# Minibinder variants against a YdhG-like domain-containing protein

The target was a YdhG-like domain-containing protein from Bacteroidota.

Target sequence: MKIRNLVDLFTILPEEEKIIVDVLRQIIIESLPEYCKEKISYNVPFFYGNKGICIIWPSTVPRGGIKKGVLLGFWYGHKLNDPDHFLSHGTNKQIFYKIYQTAEEIDENPIKKLLKEAIKLDSSFA

Starting binder sequence: MDEERAREFLDDLSDWDDMTADEQMFFLENYFDDYEDAKYSPPDYDGALQFTKEELPILEKLAEYYEEERRSGGRGRLARLRRQ

Backbone model:
Amino acid sequence: MKIRNLVDLFTILPEEEKIIVDVLRQIIIESLPEYCKEKISYNVPFFYGNKGICIIWPSTVPRGGIKKGVLLGFWYGHKLNDPDHFLSHGTNKQIFYKIYQTAEEIDENPIKKLLKEAIKLDSSFA
Amino acid sequence: MDEERAREFLDDLSDWDDMTADEQMFFLENYFDDYEDAKYSPPDYDGALQFTKEELPILEKLAEYYEEERRSGGRGRLARLRRQ
Repeated sequence: MKIRNLVDLFTILPEEEKIIVDVLRQIIIESLPEYCKEKISYNVPFFYGNKGICIIWPSTVPRGGIKKGVLLGFWYGHKLNDPDHFLSHGTNKQIFYKIYQTAEEIDENPIKKLLKEAIKLDSSFA
Repeated sequence: MDEERAREFLDDLSDWDDMTADEQMFFLENYFDDYEDAKYSPPDYDGALQFTKEELPILEKLAEYYEEERRSGGRGRLARLRRQ
């Protein structure tokens, strides 16, 4: 399966995953500074600055490691200050994540707090 | 043909042949952090990139080509993974 852009991605997603992806993208785009960009990587939306920042992986796209819902992954989650333990990691050593089954579950406040930490970290990679 | 399998793998995950050399290196750099997660990830966990056992030799080959390219300043075997 090869997905080149957001139109292709949204064409194949079930409606609930589309809504979650759209909400997460909006929060991230509003939070990231102008030097950061979005592209399709691993067939899913990937946000980056000097290095990776975060990724949105709907379960419909293979290799995300989830059966249902949409994963929001922080690329260097292991280095982020996350005192409220918002992110899970399982056995992952780097990419920490949150999984959403419905759009109603999305709380933008902890996402924005972690994005600020990720941007701070990313500026140190320059 | 290890290199053909590697090209097919990269093409399945990205617009590899449409990327500049710098974009290809950026993709591989971020990708190898995922490789370490995939190598140690058990099959029943959530939230990590999943690679099959058959894909692990491809990842090892890509890691070799990436390190060679980085050390040589662009004169390594990574060029073999680009469209002929």

All structures and binding outcomes described here were predicted computationally, and none was measured.

## The binder's loops and second helix

The first variant changed D to N at position 15 and A to P at 48, both in loops, and D to A at 34 in helix 2. The starting binder had no reliable pose from which to read contacts. Relative to that baseline, the edits greatly strengthened the predicted association, and all were carried forward. N15 hydrogen-bonded to target K2, A34 rested on target W75 and I95, and P48 nestled against target W57, G64 and L71. Small nonpolar side chains plausibly suited these hydrophobic surfaces, although no edit was isolated.

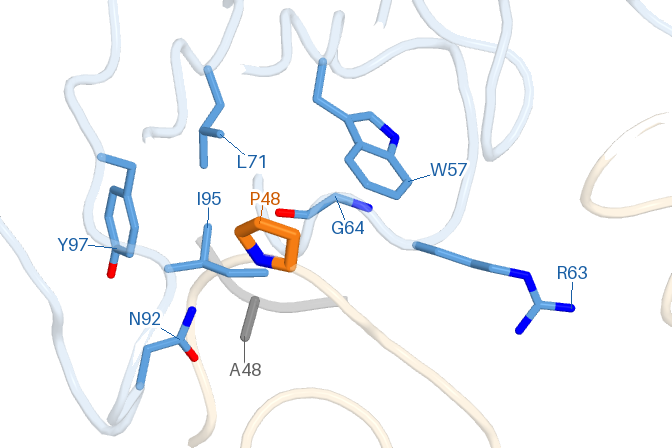
A to P at position 48 near target W57, G64, L71 and N92, with the old side chain gray, the new one orange and target residues blue. These views use one predicted model apiece and draw its polar contacts as dashes; the text counts only contacts that most of the models share.

The next edit, D to M at position 33 in helix 2, replaced a residue that formed a salt bridge with target K51 and a hydrogen bond to target Y76. Placed in the baseline, it shifted predicted binding unfavorably. Methionine still lay against Y76 but made neither polar interaction, suggesting that the carboxylate mattered.

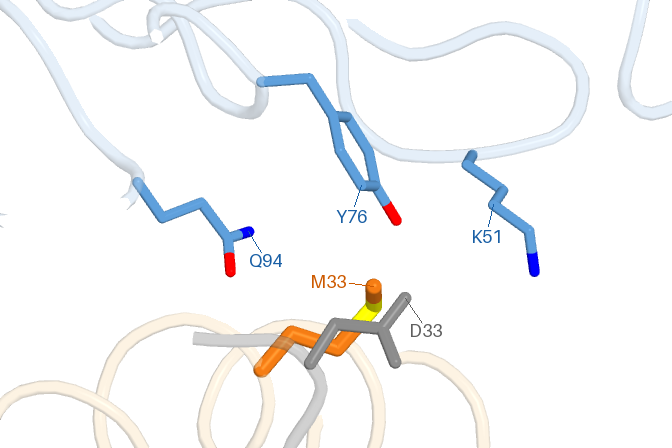
D to M at position 33, with target K51, Y76 and Q94.

Another variant combined D to N at position 11, D to H at 37 and L to Y at 49. D11 had paired with target K2, D37 had hydrogen-bonded to the target backbone from K93 to I95, and L49 had contacted target Y42, W57 and W75. Its modelled binding was weaker than the baseline's. The ion pair and those backbone bonds disappeared, and Y49 left both tryptophans; any of these losses could have contributed.

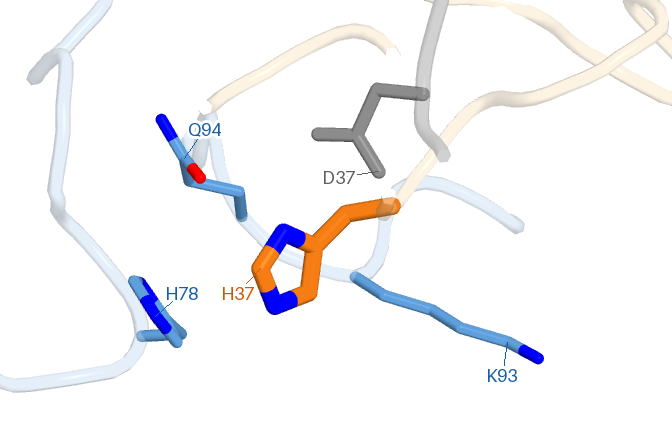
D to H at position 37 near target H78, K93 and Q94, with the old binder superposed on the new pose.

N to W at position 15 and P to W at 48 enlarged two loop residues, one facing target K2 and R4, the other target W57, G64 and L71. By prediction, this variant may well have bound far less tightly than the baseline. Both tryptophans found partners, with W48 reaching target I55, W57, W75 and I95, but the backbone bond from position 48 to target N92 was lost. The bulk may have disturbed the loop's fit.

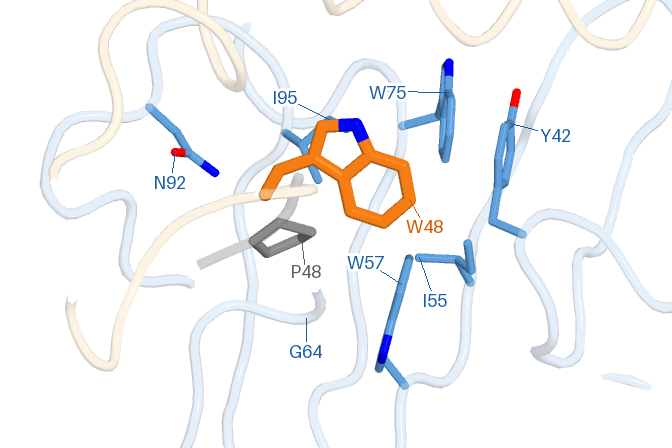
P to W at position 48, with target I55, W57, W75, N92 and I95.

## The target loops around R63 and N92

E to Y at position 55, in helix 3, replaced a salt-bridge partner of target R63. After this edit, the binder showed a large loss in predicted affinity relative to the baseline. Tyrosine still touched and hydrogen-bonded to R63, so a neutral contact was apparently a poor substitute for a negative charge here.

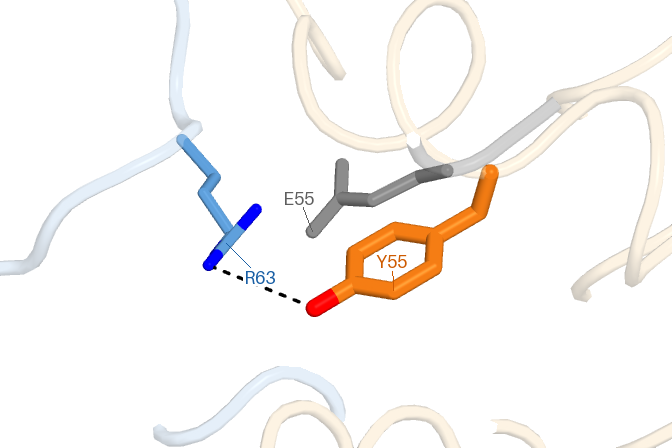
E to Y at position 55, with target R63.

E to K at position 36, D to E at 46 and L to K at 49 came together. E36 had grazed target K93, D46 had brushed target G65, T91, N92 and Y97, and L49 had sat among the target's aromatic rings. The edits greatly weakened the computed association relative to the baseline. No reliable pose remained. Burying lysine in place of leucine would likely be costly, though its effect was not separated.

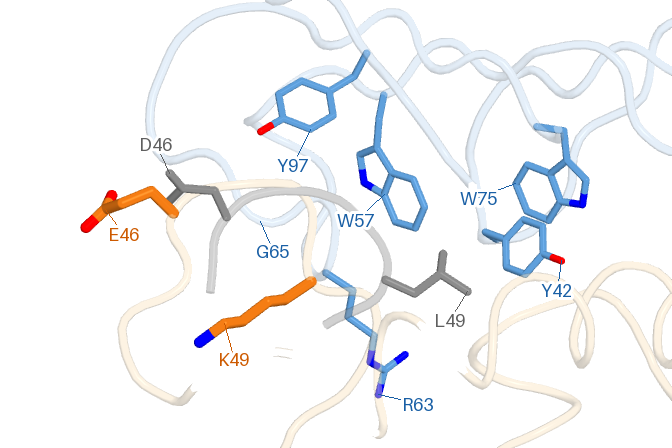
L to K at position 49 and D to E at 46, with target Y42, W57, G65, W75 and Y97.

The following variant changed F to W at position 27, D to K at 33 and Y to G at 45. F27 had leaned on target Y42, D33 had engaged target K51 and Y76, and Y45 had met target T91 and N92. In the baseline, these edits moved predicted binding in an unfavorable direction. W27 kept its contact and added a hydrogen bond to target S41, while G45 made little contact. K33 lost the salt bridge, a likely cost given the methionine result.

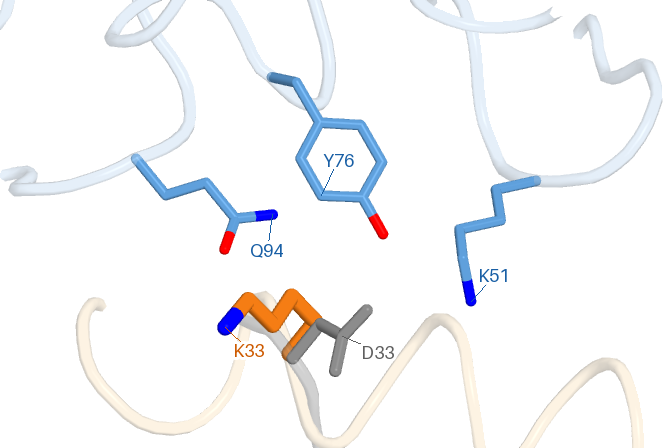
D to K at position 33, with target K51, Y76 and Q94.

F to V at position 27, D to N at 37 and D to L at 46 altered, respectively, a contact with target Y42, the bonds to the target's K93–I95 backbone and a lightly engaged loop residue. Predicted binding was far weaker than the baseline's. The binder could not be placed dependably, so contacts offered no explanation.

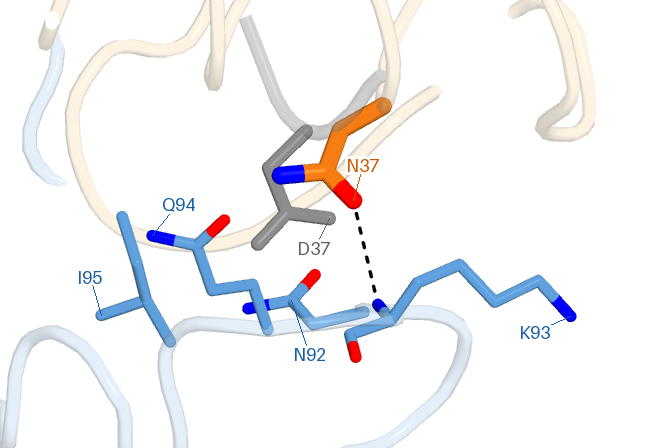
D to N at position 37, with target N92, K93, Q94 and I95.

## The surfaces near target K51, T91 and K2

In helix 2, F to A at position 26 accompanied Y to L at 31. F26 had lain against target Y48, N50 and K51, and Y31 against target Y42. According to the prediction, this variant may well have bound more tightly than the baseline, which it replaced. A26 made no lasting contact, L31 stayed on Y42, and new hydrogen bonds linked the binder's backbone to target Y42 and K2. Smaller side chains may have let the helix settle better.

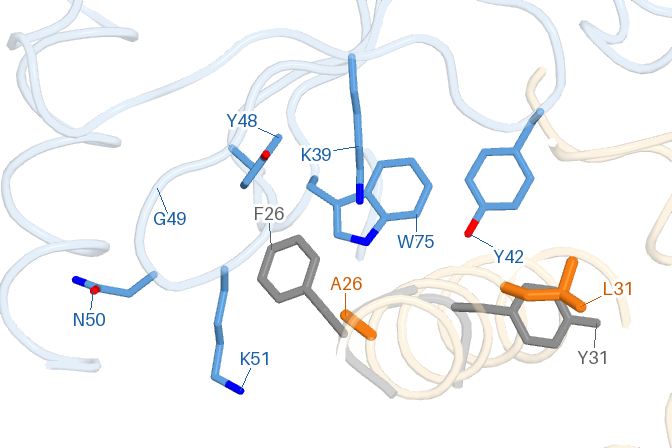
F to A at position 26 and Y to L at 31, with target Y42, Y48, N50 and K51.

Y to K at position 45 removed a loop tyrosine that touched and hydrogen-bonded to target N92. The binder then showed a gain in computed affinity, and the edit joined the baseline. Lysine only skimmed target G65, T91 and N92, so its own contacts did not explain the gain. New hydrogen bonds from binder N15 and N30 may have helped, although other bonds were lost.

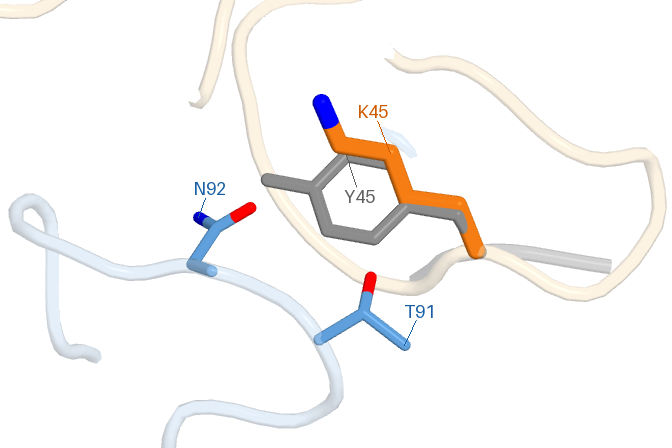
Y to K at position 45, with target T91 and N92.

D to I at position 33, Q to L at 50 and E to Q at 55 replaced the salt-bridge partner of target K51 and two residues engaging target R63. Relative to the baseline, they greatly weakened the modelled association. I33 moved onto target W75, Q94 and I95, L50 onto target Y42 and W57, and Q55 hydrogen-bonded to R63. The new packing probably could not repay the lost ion pairs and the backbone bonds of Q50.

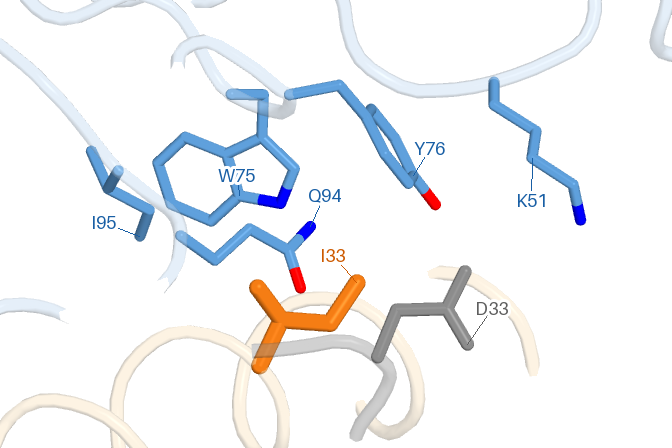
D to I at position 33, with target K51, W75, Y76, Q94 and I95.

N to E at position 15 charged a loop residue that had hydrogen-bonded to target K2 and R4. Introduced into the baseline, it left predicted binding about where it was and was not kept. Glutamate formed a salt bridge with K2 and still rested on R4, apparently an even exchange of polar interactions.

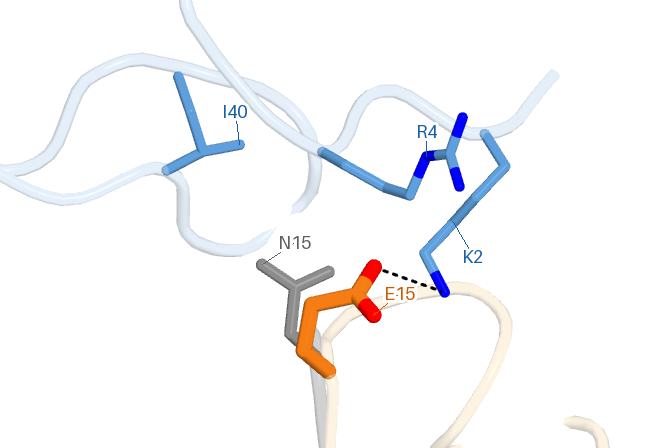
N to E at position 15, with target K2, R4 and I40.

## The aromatic patch around target Y42 and W75

A further variant carried L to H at position 13, L to K at 31 and D to G at 37. L13 had contacted target R63 and the Y42 backbone, L31 had rested on Y42, and D37 had held the target's K93–I95 backbone. Its computed binding was much weaker than the baseline's, with no dependable pose. Every variant altering D37 had fared worse, which suggested an anchoring role, although that position never changed alone.

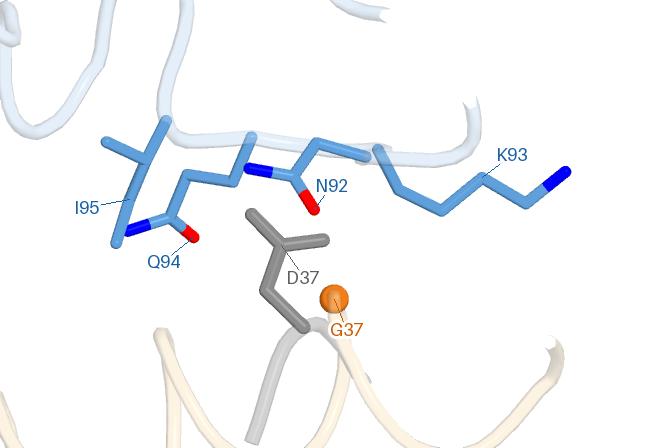
D to G at position 37 near target N92, K93, Q94 and I95, with the variant superposed on the baseline pose.

N to H at position 30 was paired with L to F at 49. N30 had contacted target F46 and W75 and bonded to the target's G52 backbone, while L49 had touched target Y42, W57, W75 and I95. As modelled, the variant may well have bound less tightly than the baseline. F49 kept those partners and added target I55, but the G52 bond and the salt bridge from binder D33 vanished. The larger rings may have displaced helix 2.

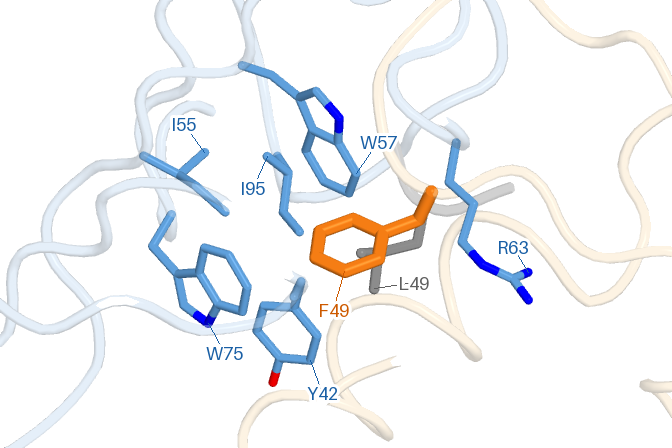
L to F at position 49, with target Y42, I55, W57, W75 and I95.

N to G at position 30 deleted that same asparagine side chain beside target F46, G52 and W75. Afterward, the binder showed approximate parity in predicted affinity with the baseline, which was retained. Glycine preserved the backbone hydrogen bond to W75, implying that the side chain contributed little overall.

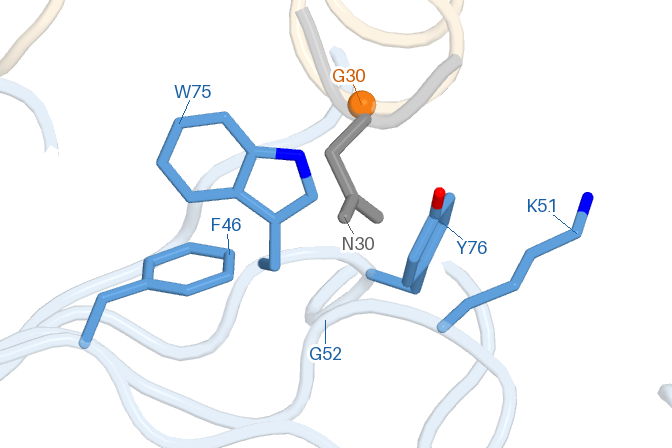
N to G at position 30, with target F46, G52 and W75.

F to I at position 9, L to A at 49 and E to H at 55 affected a glancing contact with target R63, the leucine in the aromatic patch and the salt bridge to R63. Compared with the baseline, they sharply weakened the predicted association. I9 and H55 had no persistent contacts, and A49 made only a backbone bond to R63. Losing both hydrophobic packing and the ion pair was the likely cause.

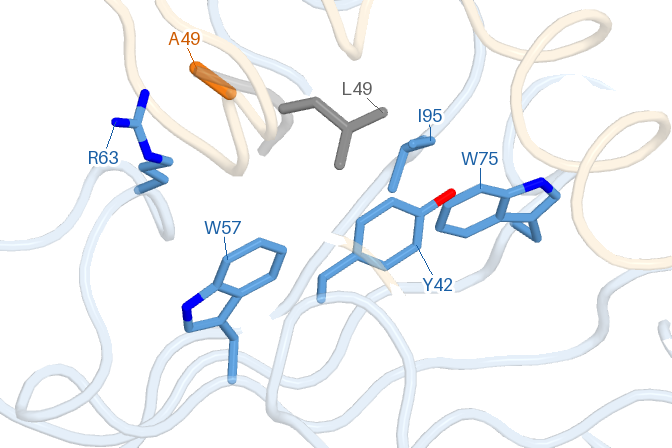
L to A at position 49, with target Y42, W57, R63, W75 and I95.

F to H at position 9 and D to A at 11, both in helix 1, were combined with F to W at 27. The old residues had grazed target R63, paired with target R4 and leaned on target Y42, respectively. The edits left modelled binding essentially at the baseline level and were not adopted. A11 lost the salt bridge but kept its backbone bond to target K2, while W27 again reached target S41 and Y42. Each edit may have been tolerated, or their effects may have cancelled.

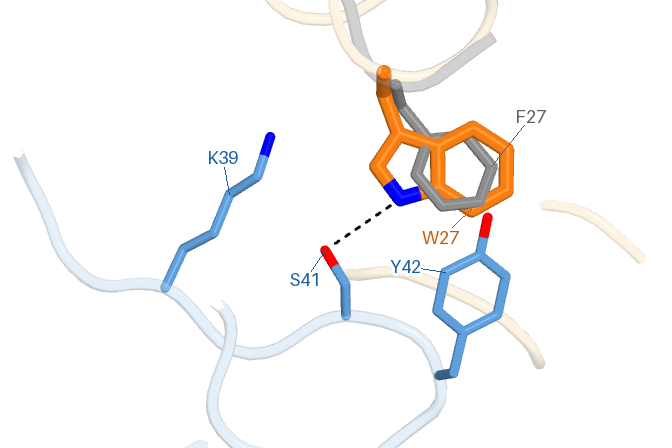
F to W at position 27, with target K39, S41 and Y42.

## The whole interface

The best design carried N15, A26, L31, A34, K45 and P48. It had a confidently modelled interface and was predicted to bind far better than the start.

Final binder sequence: MDEERAREFLDDLSNWDDMTADEQMAFLENLFDAYEDAKYSPPDKDGPLQFTKEELPILEKLAEYYEEERRSGGRGRLARLRRQ

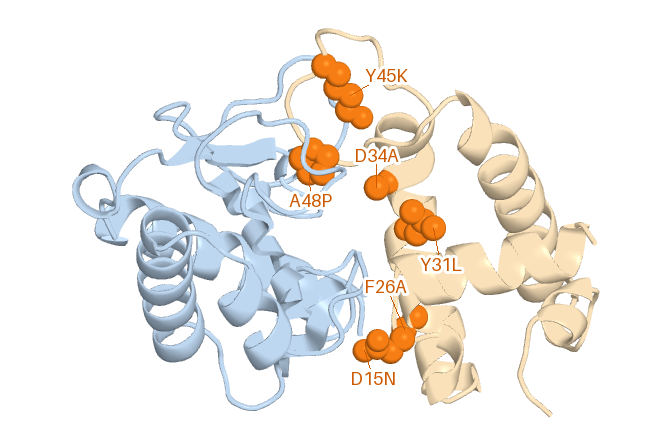
The final complex, with the target pale blue, the binder pale orange and side chains that differ from the start shown as orange spheres.

The predictions favored compact nonpolar residues at binder positions 34, 48 and 49, against the patch formed by target Y42, W57, W75 and I95, with an aromatic residue at 27 and leucine at 31 beside Y42. Around this core, they favored acidic side chains at 33 for target K51, at 55 for target R63 and, less certainly, at 37 for the target's K93–I95 backbone. Position 15 accepted asparagine or glutamate, position 30 accepted glycine, and positions 26 and 45 needed no aromatic ring.

The clearest edits to avoid were those trading the carboxylates at 33 or 55 for neutral packing. Variants that enlarged P48, or made L49 smaller, aromatic or charged, were also predicted to bind worse, though always alongside other edits.